# Nanobody substitutions at the DsbH interface

The target is the disulfide bond reductase DsbH.

Target sequence: MKKIVLIALFLIGAANLQAQELKWYTDVREAITVSNKEQKPMLMFFTGSDWCGWCIRLQNEVLKTAEFKKWATDNVVLVELDYPRSVPQTPELKSQNNELQQAFGIQGFPTIFFTSAETKDGRVNFKGLGKTGYVAGGPSAWLTVAEGIVHPKKM

Starting nanobody: ELQLVESGGGLVQAGGSLTVSCAASGFDIDSLNMHWSRQAPGKERELVATIYLLGDTKYADTVKGRFTISRDNAKNTLYLQMNSLKPEDTAMYYCARSEYDFGGKKYWGQGTQVTVSG

Here is the predicted structure of the unmutated complex.
């Protein structure tokens, strides 16, 4: 009976892991809370979902791959900062995304910005870890760059 | 408490150089974007230079190539090196930090006066 229960719990855990999709946050304050609770940096994806060809290419070649999903689950909290041209956004979301673009000095899309944040005295302070964009060579090449930013070698 | 204290202003001849400094306390200078702004008599405050979290910089067109923003994280100090100064650079120079707080305030120092004479 104990061995059967352990096997069932293992299979339930494995099935749940395989069935879950990645959570992409759009509310940065919610993402900060999760990032601090899980002690994982945020991956902030600055994108133009309905006009940016290179953003779509990055998604198809990297962000939608099984390799990225496995790596992201263990390493980051995912945040989407979208700047659509044909799809309306709420005033709150549009204001948030515009403020974040300015705060991180984003001058082009796609930009992937890795950061951590803390709230002190009701204020959010960011720590910039690094940034990247499109990287040729598929998920392996892209993840090599991302891994170096999130887990830098000590010298 | 949060403080930003500018220093190093003064009188300088046109074509000369000057470095102004901003000592920060109450926060780490590399945890936010830092800025230099200036306000000439009778004019609106204008953004002069920005240094971003990862060290990238941006300049107003009127100062690009002549001014350099930098920071020393160990001293928690922001700098503006000003070269090839012109009389039109005469202004009160302010350092500032950007708050990321969905409608939050910017925090400014008291300023340091730079006067460029012909």
């Amino acid at each position: 009976m104990k061995k059967i229960v352990l096997i069932a719990l293992f299979l339930i855990g494995a099935a749940n892991l395989q069935a879950q999709e990645l959570k992409w946050y759009t509310d940065v304050r919610e993402a900060i809370t999760v990032s601090n609770k899980e002690q994982k940096p945020m991956l902030m994806f600055f994108t133009g979902s309905d006009w940016c060809g290179w953003c779509i290419r990055l998604q198809n070649e990297v962000l939608k791959t099984a390799e990225f999903k496995k790596w992201a689950t263990d390493n980051v909290v995912l945040v989407e900062l979208d700047y659509p041209r044909s799809v309306p956004q709420t005033p709150e979301l549009k204001s948030q995304n515009n403020e974040l673009q300015q705060a991180f000095g984003i001058q082009g899309f796609p930009t992937i910005f890795f950061t951590s944040a803390e709230t002190k005295d009701g204020r959010v302070n960011f720590k910039g870890l690094g940034k990247t964009g499109y990287v040729a060579g598929g998920p392996s090449a892209w993840l090599t760059v991302a891994e170096g930013i999130v887990h830098p070698k000590k010298m | 408490e949060l403080q930003l204290v500018e220093s190093g202003g003064g009188l300088v001849q046109a074509g000369g150089s000057l470095t102004v400094s901003c000592a920060a306390s109450g926060f780490d200078i590399d945890s936010l974007n830092m800025h230099w702004s200036r306000q000439a008599p009778g004019k609106e405050r204008e953004l002069v230079a920005t240094i971003y979290l990862l060290g990238d910089t941006k300049y107003a067109d009127t100062v690009k190539g002549r001014f350099t923003i930098s920071r020393d994280n160990a001293k928690n100090t922001l700098y503006l090196q000003m070269n090839s100064l012109k009389p039109e650079d005469t202004a009160m120079y302010y350092c500032a930090r950007s708050e990321y707080d969905f409608g939050g305030k910017k925090y400014w120092g008291q300023g340091t006066q730079v006067t460029v004479s012909g």

Every structure and binding outcome here is a computed prediction, and none has been measured.

## The CDR loops against the target's helices and strands

The first variant changes binder Asp101 to Leu in CDR3 (numbering is sequential along each chain), and the predicted effect is positive. The aspartate only grazes target Arg29 and Gly122, whereas leucine settles against target Val28 and Leu100. These nonpolar helix residues probably suit a hydrocarbon better than a carboxylate, which is costly to remove from water. This variant becomes the reference, the design on which further substitutions are made and judged.

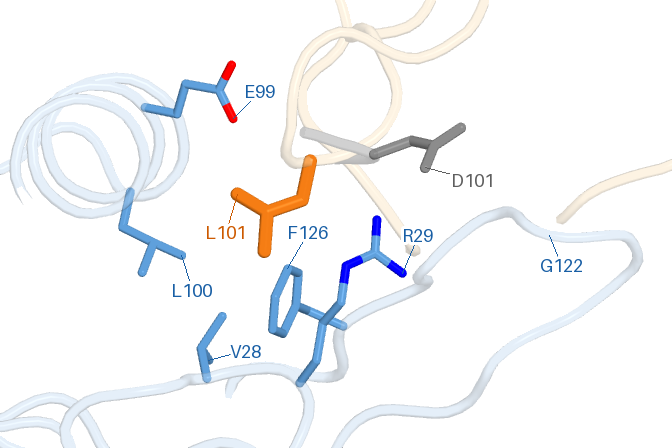
Asp101 to Leu near target Val28, Arg29 and Leu100, with the old side chain gray, the new one orange and target residues blue. These views use one predicted model apiece and draw its polar contacts as dashes; the text follows the consensus of the predictions, so the two can differ.

Combining Ser31 to Asp in CDR1 with Leu53 to Asp in CDR2 is predicted to be strongly deleterious. In the reference, Ser31 touches target Asn125 and pairs its backbone with that of target Phe126, while Leu53 lies against target Phe104 and Phe126. The variant cannot be placed reliably on the target. A charge beside those aromatic rings is a plausible cause, but neither substitution is tested alone, and both are dropped.

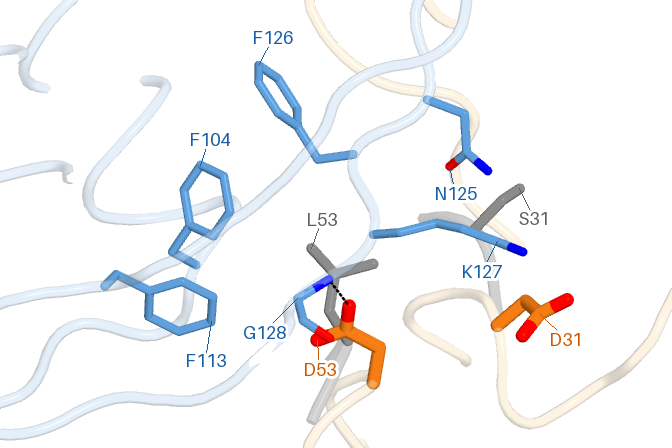
Ser31 to Asp and Leu53 to Asp, with target Phe104, Asn125 and Phe126.

With Phe102 to Ser in CDR3, predicted binding is stronger. The ring's contact with target Arg29 goes, but the backbone hydrogen bond to target Glu99 stays. Neighboring binder Leu101 now reaches Arg29 and forms its own backbone hydrogen bond to target Glu99, so the smaller residue may let the loop seat more closely. Ser102 is carried forward.

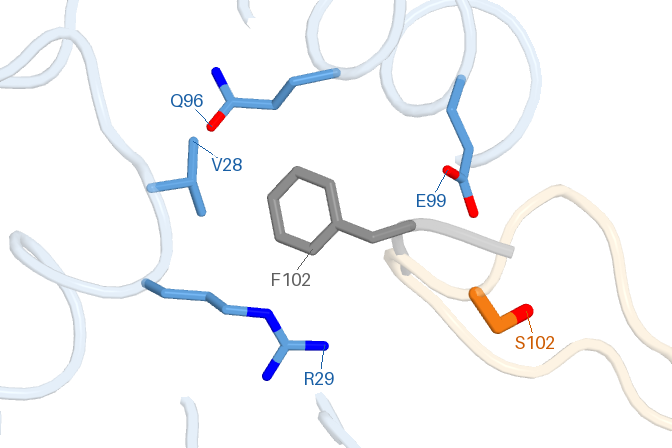
Phe102 to Ser beside target Val28, Arg29, Gln96 and Glu99.

Changing Leu54 to Asp in CDR2 has a large negative predicted effect. Leucine covers a strand surface made of target Phe113, Gly128, Gly130 and Lys131, and with aspartate no dependable binding arrangement emerges. Glycines leave a flat surface that a nonpolar side chain can approach closely, and the nearby lysine apparently cannot compensate for putting a charge there. Leu54 stays.

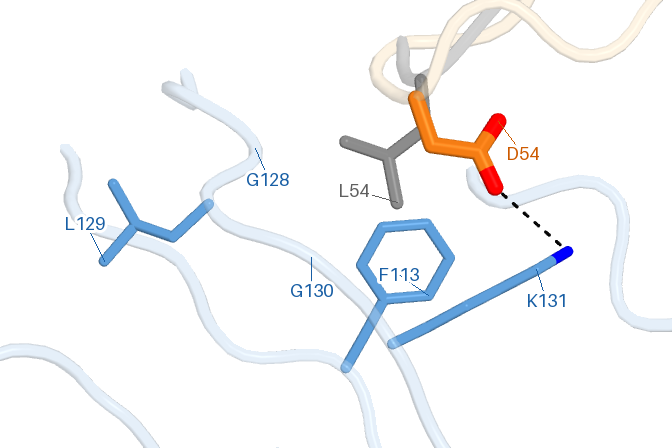
Leu54 to Asp with target Phe113, Gly128, Gly130 and Lys131.

Ser31 to Val together with Leu101 to His makes predicted binding much weaker. The reference has a backbone hydrogen bond from Ser31 to target Phe126, and its Leu101 sits among target Val28, Arg29 and Leu100. The variant's placement is uncertain. A polar imidazole may fit the leucine's site poorly, although the valine could also contribute. Neither is kept.

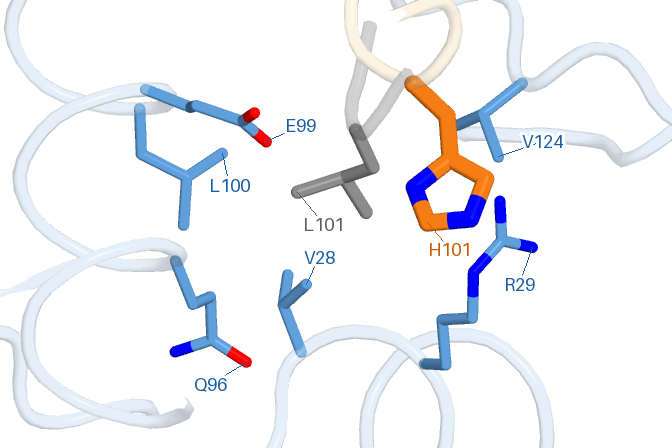
Leu101 to His among target Val28, Arg29, Glu99 and Leu100.

Ser102 to Asp is predicted to be deleterious. Either residue makes the backbone hydrogen bond to target Glu99, and the variant even adds contacts elsewhere, including a salt bridge from binder Glu99 to target Arg123. The contacts therefore do not explain the loss, though repulsion between the new carboxylate and target Glu99 is a possibility. The reference retains serine.

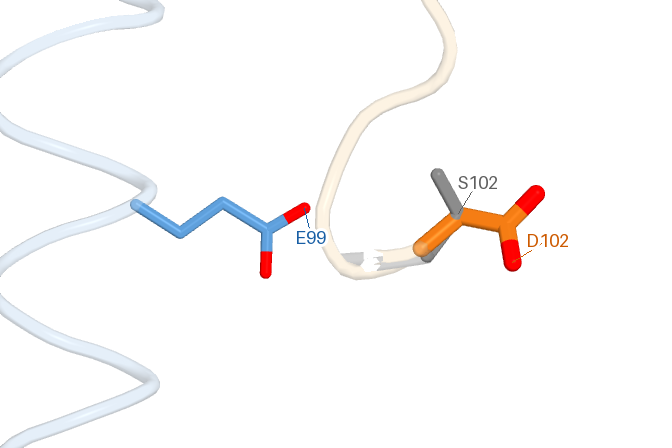
Ser102 to Asp next to target Glu99.

## Around target Ala103 and Phe104

For Asn33 to Asp in CDR1, the predicted effect is positive. Asparagine hydrogen-bonds to the backbone of target Ala103, while the similarly shaped aspartate simply rests against that residue. Giving up a hydrogen bond is no obvious advantage, so the reason remains unclear. Asp33 joins the reference.

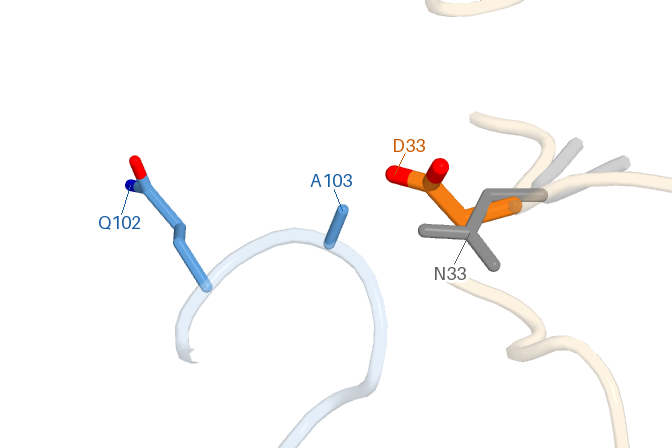
Asn33 to Asp beside target Gln102 and Ala103.

Leu53 to Ile in CDR2 is predicted to be neutral. Leucine touches target Phe104, Phe113, Phe126 and Gly128, whereas isoleucine keeps only Phe104 and Gly128. This aromatic patch seems to tolerate a different branching pattern when the side chain remains nonpolar and of the same size. Leucine is retained.

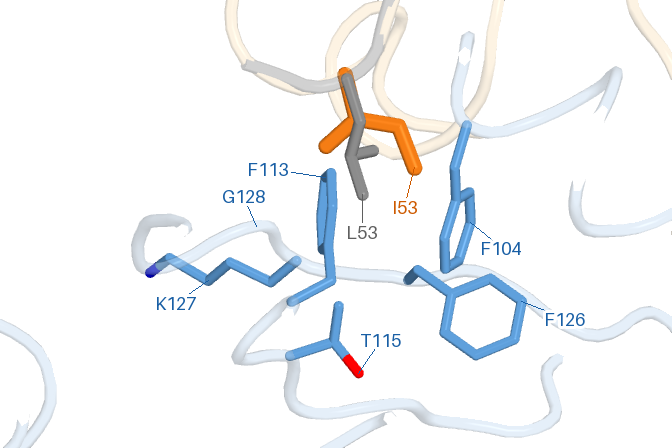
Leu53 to Ile against target Phe104, Phe113, Phe126 and Gly128.

Predicted binding is far weaker after Tyr52 to Ala, also in CDR2. Tyrosine spans target Ala103, Phe104 and Gly105, where a helix runs into a loop, but alanine reaches only Phe104. Binder Ser102 also loses its backbone hydrogen bond to target Glu99. The broad ring probably both covers this surface and helps hold the nanobody at an angle that suits CDR3. Tyr52 stays.

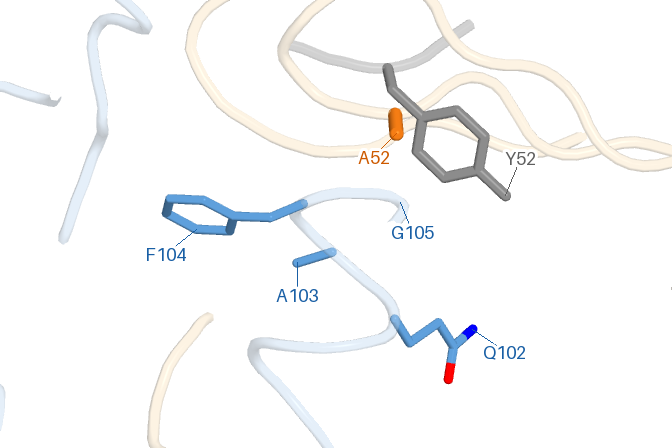
Tyr52 to Ala with target Ala103, Phe104 and Gly105.

The next variant pairs Asp33 to Asn with Leu101 to Ile and is predicted to be strongly deleterious. Asn33 regains its hydrogen bond to the backbone of target Ala103. Ile101 keeps the leucine's contacts and adds target Val124 and Phe126, while binder Tyr100 loses touch with Val124. The reversion undoes an earlier gain, and isoleucine may also crowd Tyr100, but their shares are uncertain. A longer list of contacts need not mean a better fit, and the reference is unchanged.

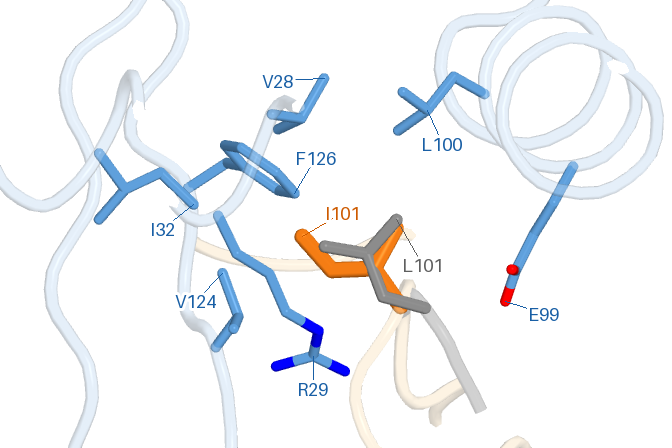
Leu101 to Ile among target Val28, Arg29, Leu100, Val124 and Phe126.

## The Arg123 to Phe126 strand and the helical face under CDR3

Leu32 to Val in CDR1 is predicted to be beneficial. Leucine only brushes target Asn125 and Phe126, and valine has similarly light contact with Asn125. Elsewhere, binder Arg97 gains a hydrogen bond to target Asn125. The benefit may thus be indirect, with the shorter side chain letting its neighbors settle against the strand. Val32 is carried forward.

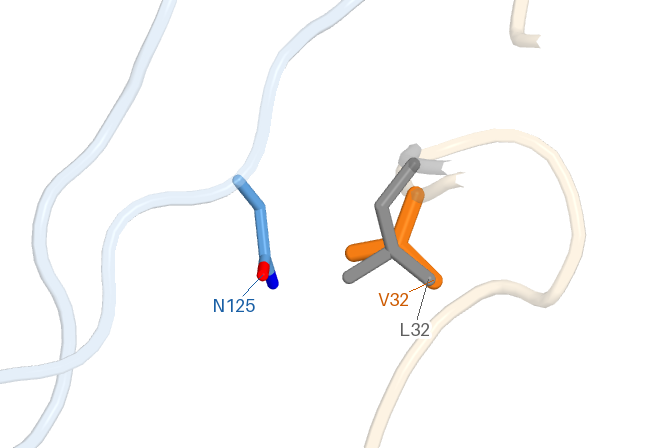
Leu32 to Val near target Asn125.

Gly104 to Leu in CDR3 leaves predicted binding about the same. Glycine scarcely meets target Glu99, while leucine lies against target Glu99 and Gln102. Both partners are polar, so covering them with a hydrocarbon probably earns little. The reference keeps glycine.

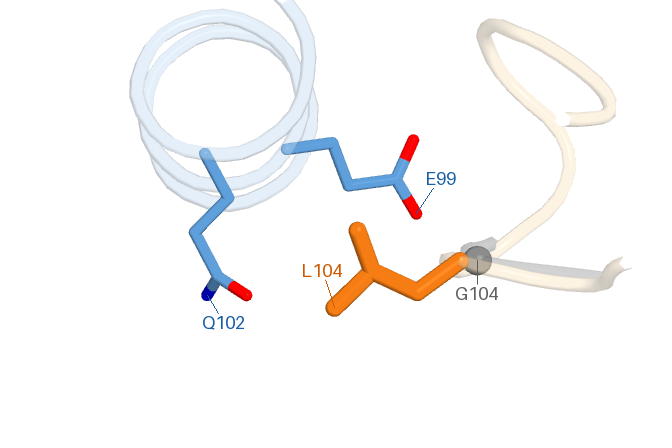
Gly104 to Leu beside target Glu99 and Gln102.

The predicted effect of Leu101 to Lys is strongly negative. Leucine contacts target Val28, Arg29 and Leu100, and its backbone hydrogen-bonds to target Arg29 and Glu99. With lysine, the complex has no trustworthy geometry. A positive charge is likely unwelcome on a nonpolar patch bordered by arginine, which agrees with leucine also outranking aspartate here. Leu101 remains.

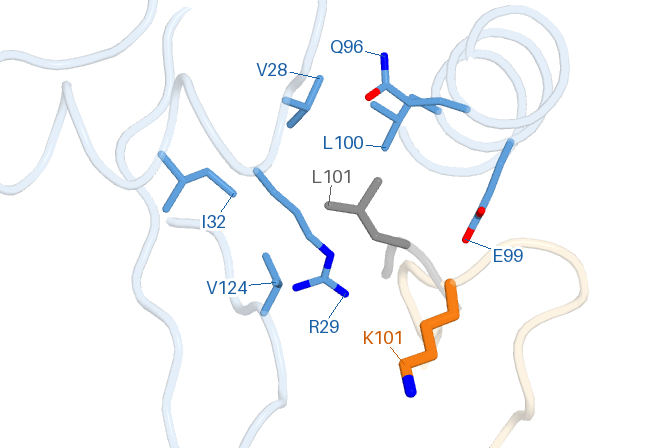
Leu101 to Lys, overlaid on the reference's pose, with target Val28, Arg29, Glu99 and Leu100.

Arg97 to Leu, at the start of CDR3, gives weaker predicted binding. Arginine hydrogen-bonds to target Asn125, despite lying near the like charge of target Arg123, and leucine makes no lasting contact. Binder Glu99 and Tyr107 now lean on Arg123, but the salt bridge from binder Glu99 is lost, as is the contact of binder Leu53 with target Phe113. The polar interactions appear to be worth more than any relief from repulsion, and Arg97 stays.

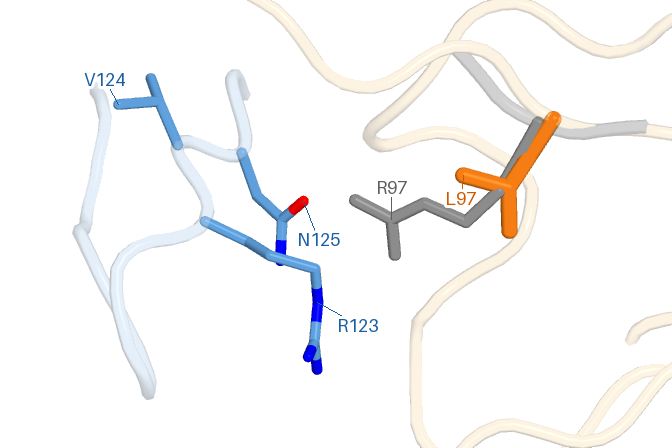
Arg97 to Leu with target Arg123, Val124 and Asn125.

Ser31 to Thr in CDR1, made together with Ser98 to Thr in CDR3, strengthens predicted binding. Thr31 preserves the contact with target Asn125 and the backbone pairing with target Phe126, and adds a hydrogen bond to Asn125. Binder position 98 goes from no persistent contact to a glancing one with target Ala103. Threonine keeps a hydroxyl and favors an extended backbone, which could suit pairing with a strand, but the gain cannot be assigned to either substitution alone. Both enter the reference.

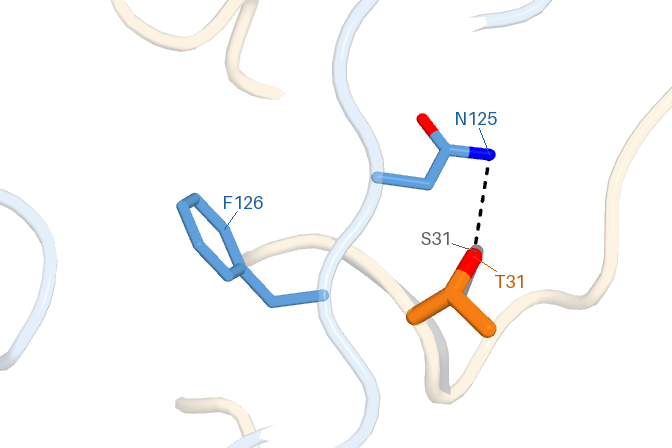
Ser31 to Thr alongside target Asn125 and Phe126.

Arg97 to Leu, repeated on this new reference, is again predicted to be deleterious. The hydrogen bond to target Asn125 disappears, leucine finds no stable partner, and binder Glu99 loses its salt bridge to target Arg123 even as it and binder Tyr107 come to rest on that residue. This time binder Tyr52 also loses contact with target Phe104. The recurring losses suggest that Arg97 helps organize this polar edge, and it is kept.

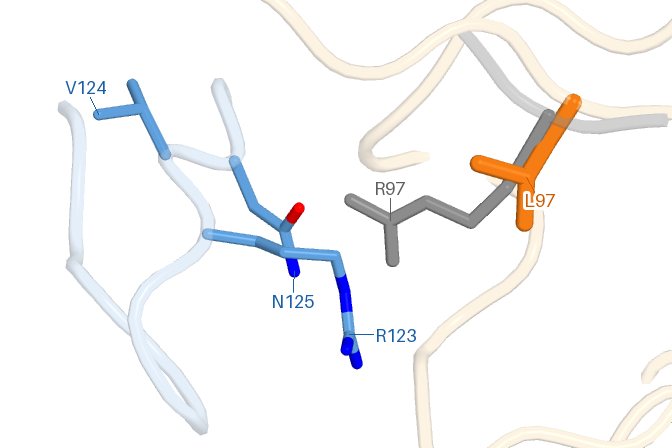
Arg97 to Leu beside target Arg123, Val124 and Asn125.

Tyr107 to Gln in CDR3 has a neutral predicted effect. Both side chains merely skim target Arg123, and binder Tyr100 loses its contact with target Phe104 at no evident cost. The ring at position 107 seems to contribute little in this setting. The substitution is not carried forward.

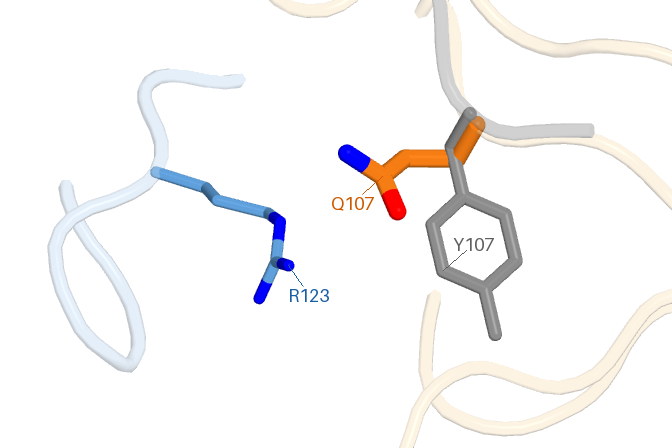
Tyr107 to Gln near target Arg123.

## The interface as a whole

The best design overall carries Ser31 to Thr, Leu32 to Val, Asn33 to Asp, Ser98 to Thr, Asp101 to Leu and Phe102 to Ser. Its predicted binding is much stronger than that of the starting nanobody, and its interface is modelled with confidence.

Final nanobody: ELQLVESGGGLVQAGGSLTVSCAASGFDIDTVDMHWSRQAPGKERELVATIYLLGDTKYADTVKGRFTISRDNAKNTLYLQMNSLKPEDTAMYYCARTEYLSGGKKYWGQGTQVTVSG

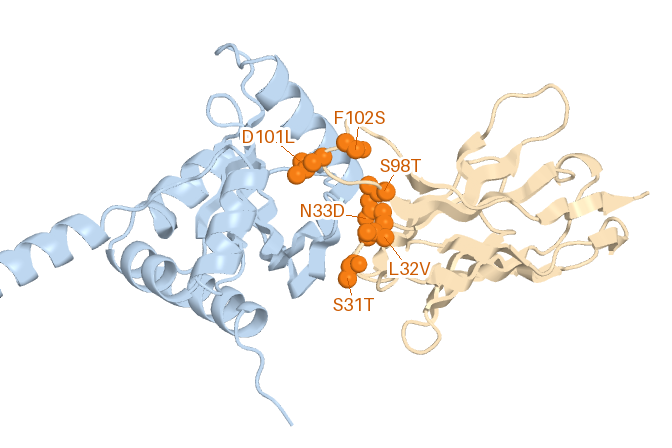
The final complex, with DsbH pale blue, the nanobody pale orange and side chains that differ from the start as orange spheres.

The predictions favor nonpolar coverage from both CDR3 and CDR2. In CDR3, leucine is the preferred residue tried at position 101, against target Val28, Arg29 and Leu100, while binder Tyr100 lies across target Ala103, Phe104, Val124 and Phe126. A small, uncharged residue at binder position 102 suits the stretch of backbone that hydrogen-bonds to target Glu99. In CDR2, they favor a broad ring at 52, leucine or isoleucine at 53 against the target's phenylalanines, and leucine at 54 over its glycine-rich strand.

Around this core, the favored design makes polar contacts. Binder Thr31 pairs with the backbone of target Phe126 and joins binder Arg97 in hydrogen-bonding to target Asn125. Binder Asp56 and Glu99 form salt bridges with target Lys131 and Arg123, respectively, though neither is varied. Valine at binder position 32 and aspartate at 33 are also preferred, for less clear reasons.

The predictions argue against aspartate at binder positions 54 and 102, charge of either sign at 101, trimming Tyr52 to Ala, and changing Arg97 to Leu. The substitutions tried at binder positions 104 and 107 make little predicted difference.